Interviewer: The target is a flavin reductase-like domain-containing protein from Alphaproteobacteria.

Target sequence: MTLTVNVGAAPQALEPVNSKDYVSAMSAHVSSVCVITTAIGGRRFGLTATAVSSVCASPPRLLICVNKSGFSHDRIIEAGHFCVNVLTEDQVSVAELFAGMKGSDVERFASGAWTNMPSGSPALTGAAAVFDCRTALISDQFTHSVIFGDVVAVNSQSGQDALLYGARRFRSLQKAPSELN

Starting minibinder: SSYEIEYREFYVEEEEDDEGEFYQVGAKLYQYDEDDDEYRIYATTPNELQWFENEEDAEEAAEQRIEEHR

Folding the sequences together gives this model.
Amino acid sequence: MTLTVNVGAAPQALEPVNSKDYVSAMSAHVSSVCVITTAIGGRRFGLTATAVSSVCASPPRLLICVNKSGFSHDRIIEAGHFCVNVLTEDQVSVAELFAGMKGSDVERFASGAWTNMPSGSPALTGAAAVFDCRTALISDQFTHSVIFGDVVAVNSQSGQDALLYGARRFRSLQKAPSELN
Amino acid sequence: SSYEIEYREFYVEEEEDDEGEFYQVGAKLYQYDEDDDEYRIYATTPNELQWFENEEDAEEAAEQRIEEHR
Repeated sequence: MTLTVNVGAAPQALEPVNSKDYVSAMSAHVSSVCVITTAIGGRRFGLTATAVSSVCASPPRLLICVNKSGFSHDRIIEAGHFCVNVLTEDQVSVAELFAGMKGSDVERFASGAWTNMPSGSPALTGAAAVFDCRTALISDQFTHSVIFGDVVAVNSQSGQDALLYGARRFRSLQKAPSELN
Repeated sequence: SSYEIEYREFYVEEEEDDEGEFYQVGAKLYQYDEDDDEYRIYATTPNELQWFENEEDAEEAAEQRIEEHR
């Protein structure tokens, strides 16, 4: 054994960035706006979310990240199923309502027209797409739950621009360069 | 692992970003941790989509959440 075994310093541990800097940087991450919905006990629940991602197509799986602070978090977990409703530009008022800015859950569903998907989860008429999910896996991630859903039914429409969100503002896609001519 | 929240305490917090000051409703979440035989507390904020320009509206939203969780 040699006495010079460790003359170099170990790399310094990487510390998490502070939350304020993280949020500021995330403002550049423009996302499409969704409303996550479920139903249980004859009642409907939902919340506006942007933390939605495809996981894989075979099998068809997605995930959502749901803040534990909201009432709908518990209801989505308890129900074991949910819809992801991808909103269009014309559905800003629905997005605002389900973001918890106004009203009770009953008032939220009075805005817009709703049907049910096979799971029993509410589906927004006119949404760009609806993904009907059975909960597959839940991961506890501090302030949020990551909820994986196996997609059991879909409904989609073409020709509508998605509603976007970034830097605390709802946004629309810019015109394509060809449209500027 | 348990996903059950025993109860929530709601609070209003002032935040600031490049567009200015705003308010959000956060929650302290109480869960029983079986491994440590004690209650754990997390603090959360609403999703980035849930914010208010004035504190009074955030306080009203916090009280509304308390009533929903009674």

Designer: All structures and effects here are computed, not measured by experiment.

Interviewer: Take Y3→F/E48→N/R65→S/H69→L. Binder Y3 rests on target I77 and I138, and H69 on target F71, while E48 and R65 graze target Y165 and S69. Does this do anything to binding?

Designer: Yes, it greatly weakens predicted binding. No reliable pose emerges. Losing the ring beside target F71 may matter, but the four mutations can't be separated.

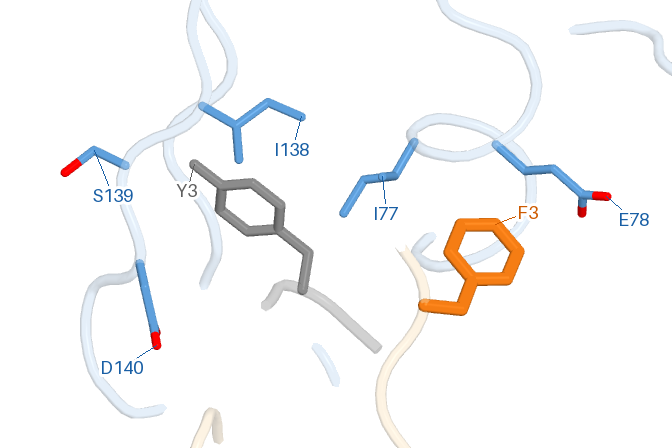
Y3→F near target I77 and I138, with the old side chain gray, the new one orange and target residues blue. Each close-up shows one of several predicted models, with close polar atoms joined by dashes; the text follows the consensus of the predictions, so the two can differ.

Interviewer: What's the verdict on F22→Y/E48→Q/Q50→N/F52→K? Binder F22 leans on target R168, and loop residue Q50 hydrogen-bonds to target G100's backbone. E48 and F52 make only glancing contact.

Designer: Very unfavourable, with much weaker predicted binding and no settled pose. The shorter asparagine might not reach that backbone, though that's one possibility among several.

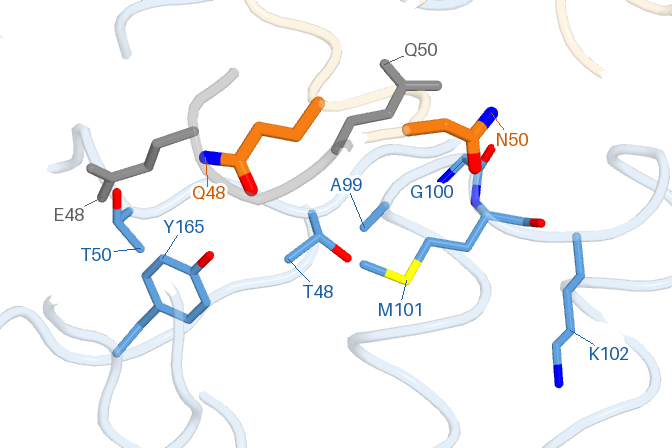
E48→Q and Q50→N near target G100 and Y165.

Interviewer: Binder I5 brushes target D74, and T45, in the third strand, makes a backbone hydrogen bond to target N67. Does I5→N/T45→Y hold on as well as the parent?

Designer: No, it's predicted to hold less well, and its placement is uncertain. Tyrosine keeps the backbone atoms, but its bulk could crowd them.

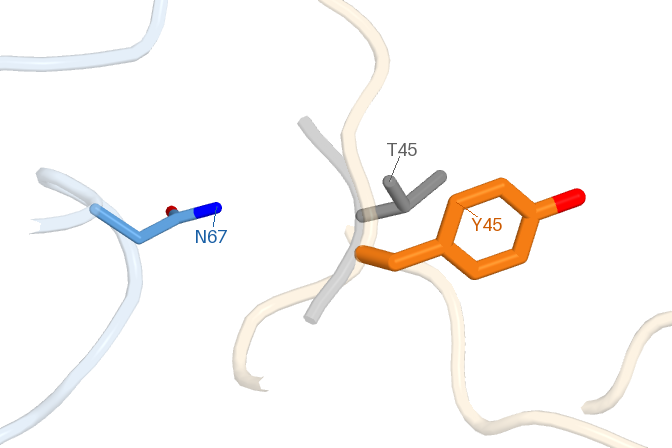
T45→Y beside target N67.

Interviewer: Does F22→M/P46→Y/E48→K/W51→F change binding? Binder F22 and W51 both contact target R168, and W51 hydrogen-bonds to target Y165. P46 and E48 hardly touch.

Designer: Yes, modelled binding falls sharply, with no dependable pose. Phenylalanine lacks tryptophan's hydrogen-bond donor, and the new lysine may be unwelcome near the target's arginines.

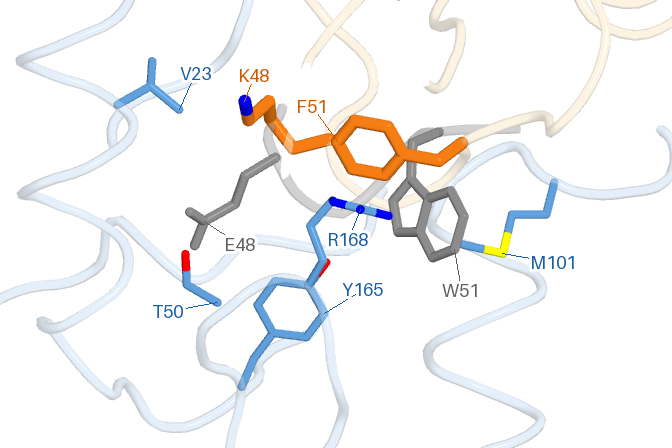
E48→K and W51→F near target Y165 and R168.

Interviewer: And the verdict on F22→Y/E48→F, changing the binder's ring against target R168 and the glutamate skimming target Y165?

Designer: Unfavourable: predicted binding is weaker, and the pose is unresolved. Every candidate replacing E48 has lost ground so far, though always with other mutations, and its faint contact doesn't explain why.

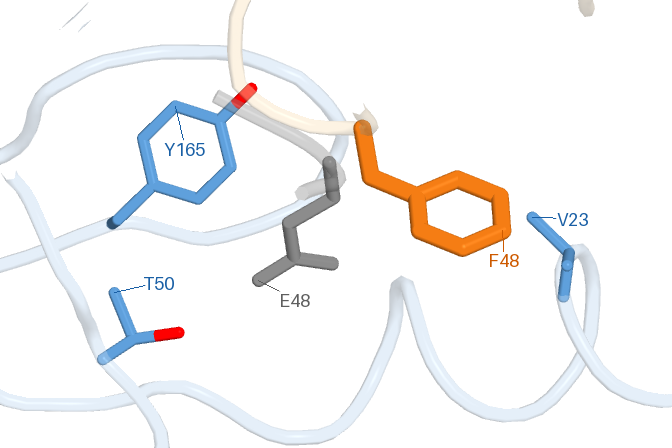
E48→F near target T50 and Y165.

Interviewer: Binder R8, in the first strand, forms a salt bridge with target D74 and hydrogen-bonds to target K68's backbone. H69, in the helix, meets target F71. Does R8→N/H69→I hold on as well?

Designer: No, far less well in the prediction, which finds no convincing pose. Asparagine has neither arginine's charge nor its reach, and isoleucine offers no flat ring.

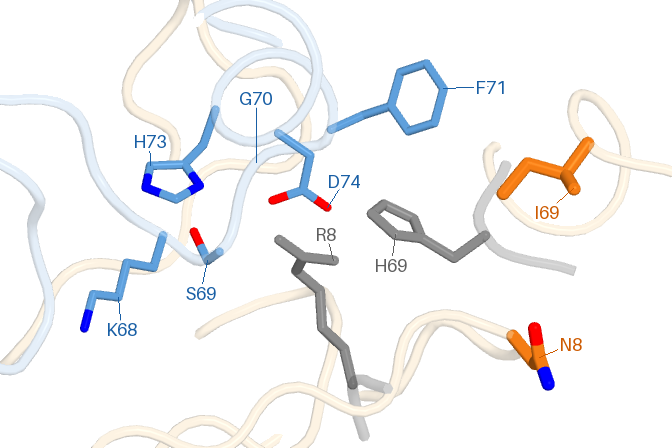
R8→N and H69→I near target K68, F71 and D74.

Interviewer: R8→Q/L29→F alters that same arginine and a second-strand leucine lying against target K68. Any effect?

Designer: Yes, computed binding weakens, without a clear pose. Both R8 replacements remove the charge facing target D74, which suggests the salt bridge matters, although neither comes alone.

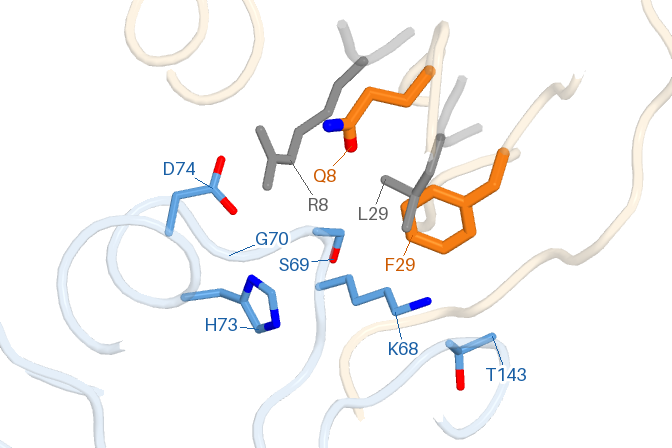
R8→Q and L29→F near target K68 and D74.

Interviewer: What about W51→L/F52→N? In the binder's loop, W51 engages target Y165 and R168, while F52 grazes target G100 and M101.

Designer: Strongly unfavourable in the model, with no trustworthy pose. Two aromatic rings go at once, probably costing a broad surface for the arginine and perhaps the loop's shape.

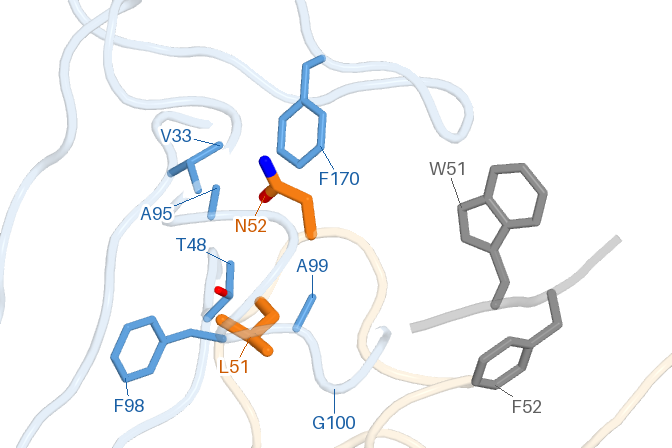
W51→L and F52→N near target A99, G100 and F170.

Interviewer: Binder Y3 sits on target I77 and I138, and N47 hydrogen-bonds to target H144. Does Y3→W/N47→Q hold on as well?

Designer: Yes, about as well by prediction, so the parent stays. W3 contacts target I77 and D140, with a backbone hydrogen bond to the latter, and Q47 bonds to target S69 instead. Other hydrogen bonds appear, but W51 loses its bond to target Y165, so gains and losses may cancel.

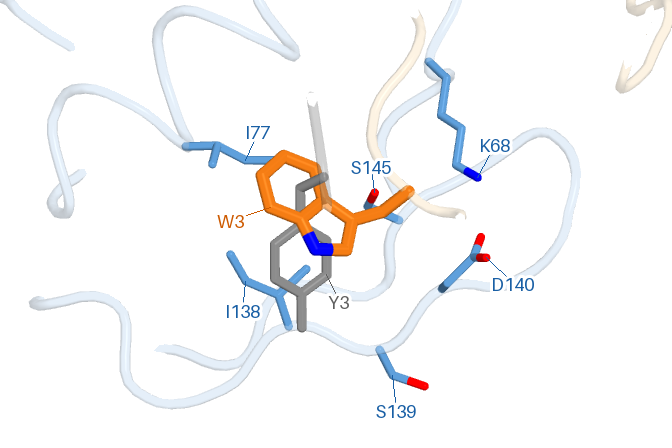
Y3→W near target I77, I138 and D140.

Interviewer: Does Y42→F/L49→K affect binding? Binder Y42, in the third strand, lies against target F142, and loop residue L49 against target T48 and Y165.

Designer: Yes, predicted binding drops steeply, and no firm pose remains. Lysine puts a charge where leucine makes nonpolar contact, plausibly a bigger disturbance than removing a hydroxyl.

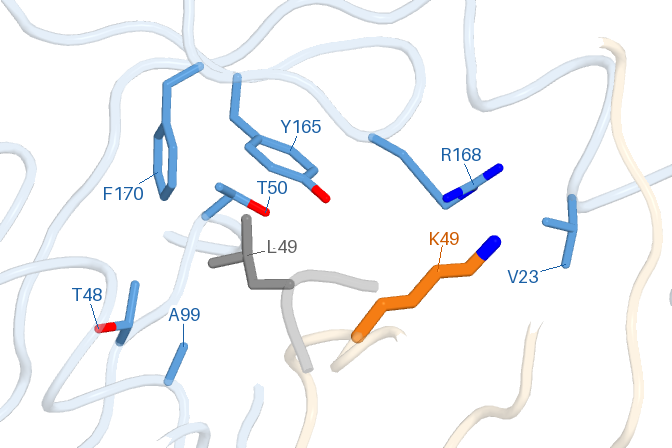
L49→K near target T48, Y165 and F170.

Interviewer: Your verdict on Y3→H/E48→A, at the binder's contact with target I77 and I138 and its light touch on target Y165?

Designer: Very unfavourable: much weaker computed binding, with the pose undetermined. The smaller, more polar histidine may suit isoleucines poorly, but E48 is again a suspect.

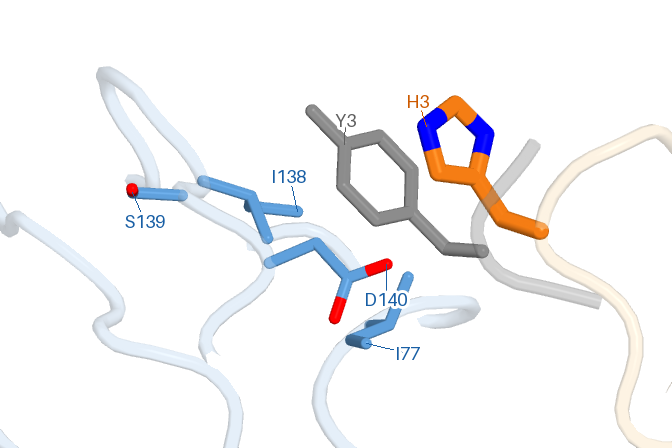
Y3→H near target I77 and I138.

Interviewer: Binder S2 has no stable partner, and Y42 touches target F142. Does S2→N/Y42→F hold on as well?

Designer: Yes, and predictions say better, so it becomes the parent. N2 stays free, while F42 contacts target F142 and T143. Binder N47 and H69 gain hydrogen bonds to the target backbone, though W51 loses its bond to target Y165. The shift seems distributed, and it makes L49→K the likelier culprit earlier.

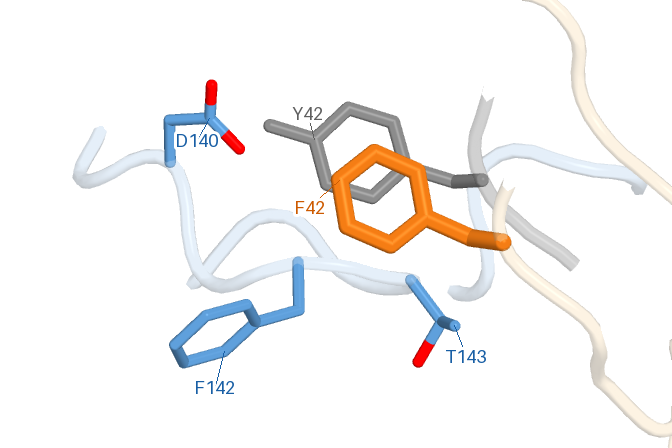
Y42→F near target F142 and T143.

Interviewer: In this parent, binder P46 rests on target S69, and Q50 bonds to target G100's backbone. Does P46→S/Q50→L do anything?

Designer: Yes, it weakens modelled binding greatly. S46 has no lasting contact, and L50 moves to target T48 and Y165. Binder E15 gains a salt bridge to target K20, but E19 loses one to target R168. Leucine's side chain can't hydrogen-bond, which may unseat the loop.

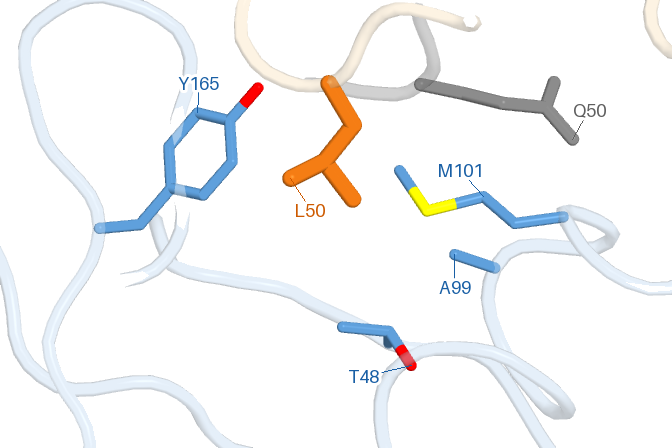
Q50→L near target T48, M101 and Y165.

Interviewer: And the verdict on I41→L/Q50→L, pairing that glutamine with a binder strand residue that has no regular target contact?

Designer: Unfavourable, with weaker predicted binding. L41 still has no partner, and L50 touches target G100 without the hydrogen bond. The E19 bridge to target R168 disappears again. Two losses sharing Q50→L point toward a need for the amide.

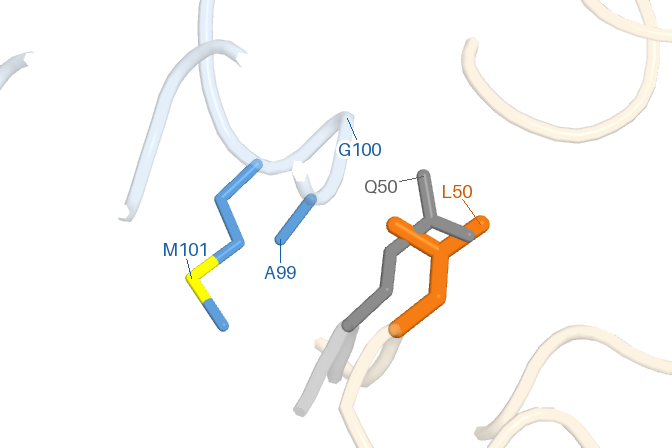
Q50→L near target A99, G100 and M101.

Interviewer: Binder L49 now nestles against target Y165 and F170, and helix residue R65 skims target G70 and A99. Does L49→G/R65→E hold on as well?

Designer: No, it's expected to hold far less well, and can't be placed reliably. Glycine, like lysine, gives up leucine's hydrophobic contact, although the charge reversal could contribute.

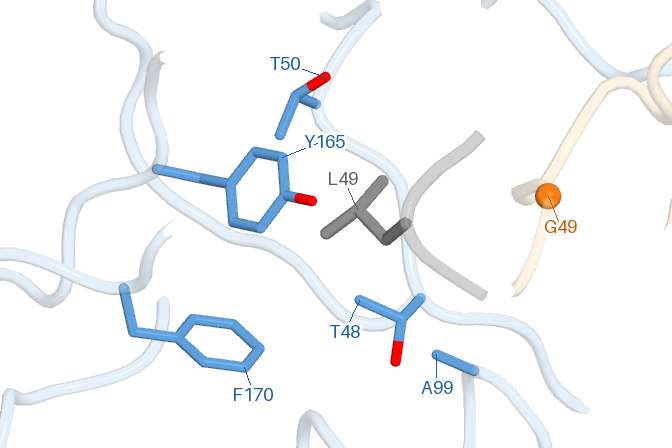
L49→G near target Y165 and F170.

Interviewer: Does I5→V/Y7→K/P46→S/H69→F change binding? Binder I5 touches target K68, Y7 has no steady partner, and P46 touches target S69. H69 bonds to that serine's backbone and lies against target F71.

Designer: Yes, it strengthens predicted binding and becomes the parent. V5 keeps target K68, K7 stays free, S46 makes a backbone hydrogen bond to target N67, and F69 covers target G70 and F71. Binder Y3 gains contacts as F42 loses them. Replacing proline frees a backbone NH, and phenylalanine suits an aromatic neighbour. Still, no mutation earns sole credit, and P46→S also appears in an earlier loss.

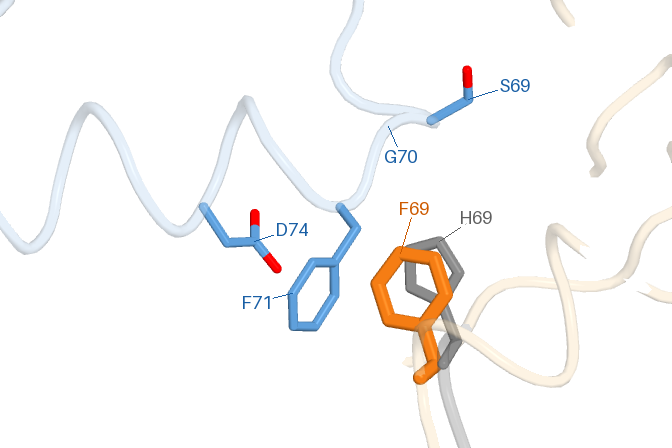
H69→F near target G70 and F71.

Interviewer: What's the verdict on F22→Y/A43→G? Binder F22 leans on target R168, and A43, in the third strand, just reaches target T143.

Designer: Favourable: computed binding improves, making this the parent. Both positions keep their contacts. Binder W51 gains a hydrogen bond to target R168's backbone and L29 meets target T143, while F52 leaves target M101. Glycine may let the sheet settle differently. The earlier F22→Y losses may reflect the accompanying mutations or the different parent.

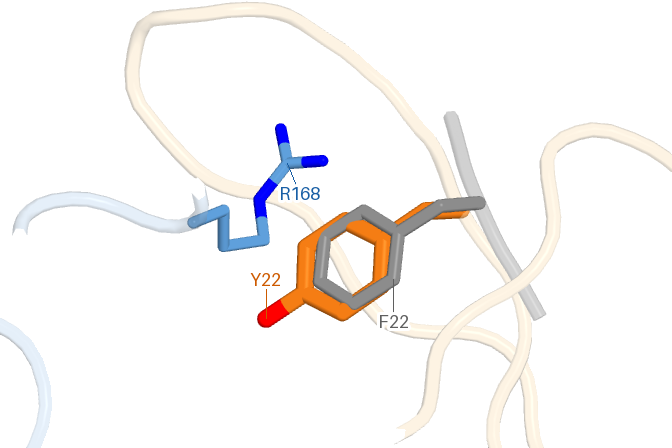
F22→Y beside target R168.

Interviewer: Binder E15, in the first strand, has no consistent partner, and F42 now only brushes target K68 and F142. Does E15→V/F42→Y hold on as well?

Designer: No, it's predicted to hold less well. Neither position changes its contacts. Binder R65 gains a hydrogen bond to target S69, but W51 loses its bond to target R168 and its contact with target R169. That may be the cost, though the local contacts don't explain it.

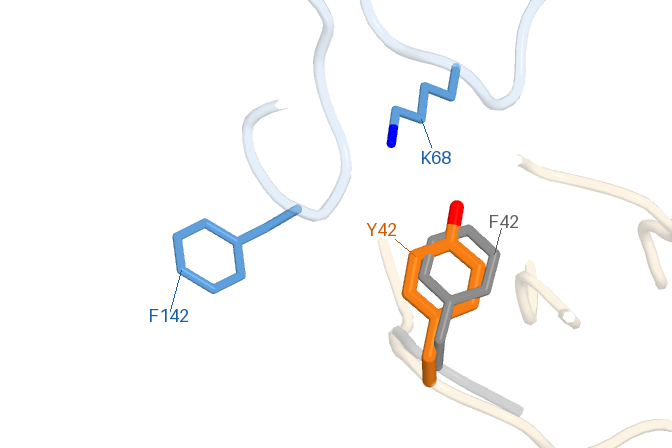
F42→Y near target K68 and F142.

Interviewer: Which design comes out best overall?

Designer: The one carrying S2→N/I5→V/Y7→K/F22→Y/Y42→F/A43→G/P46→S/H69→F. It's predicted to bind far better than the start, with a confidently modelled interface.

Its sequence: SNYEVEKREFYVEEEEDDEGEYYQVGAKLYQYDEDDDEYRIFGTTSNELQWFENEEDAEEAAEQRIEEFR

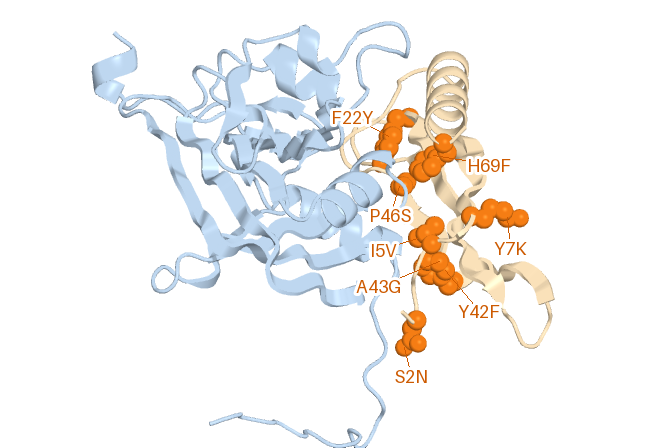
The final complex, with the target pale blue, the binder pale orange and side chains differing from the start as orange spheres.

Interviewer: So what does this target want from a binder?

Designer: The predictions favour complementary charges: binder R8 opposite target D74, and acidic D17 and E19 opposite target R168 and R169. They also favour aromatic rings, with binder Y22 and W51 against target R168, F69 against target F71, and a large ring at binder position 3 near target D140 and F142.

The binder's loop does best with hydrophobic L49 against target T48 and Y165, and the Q50 amide bonding to target G100's backbone. Small polar residues at binder 45 and 46 supply hydrogen bonds to target N67.

The predictions argue against neutralising R8, shrinking W51, making L49 charged or tiny, putting leucine at 50 or adding bulk at 45. Replacing E48 also looks risky despite its slight contact. Since mutations always come in groups here, each single-position preference remains an inference.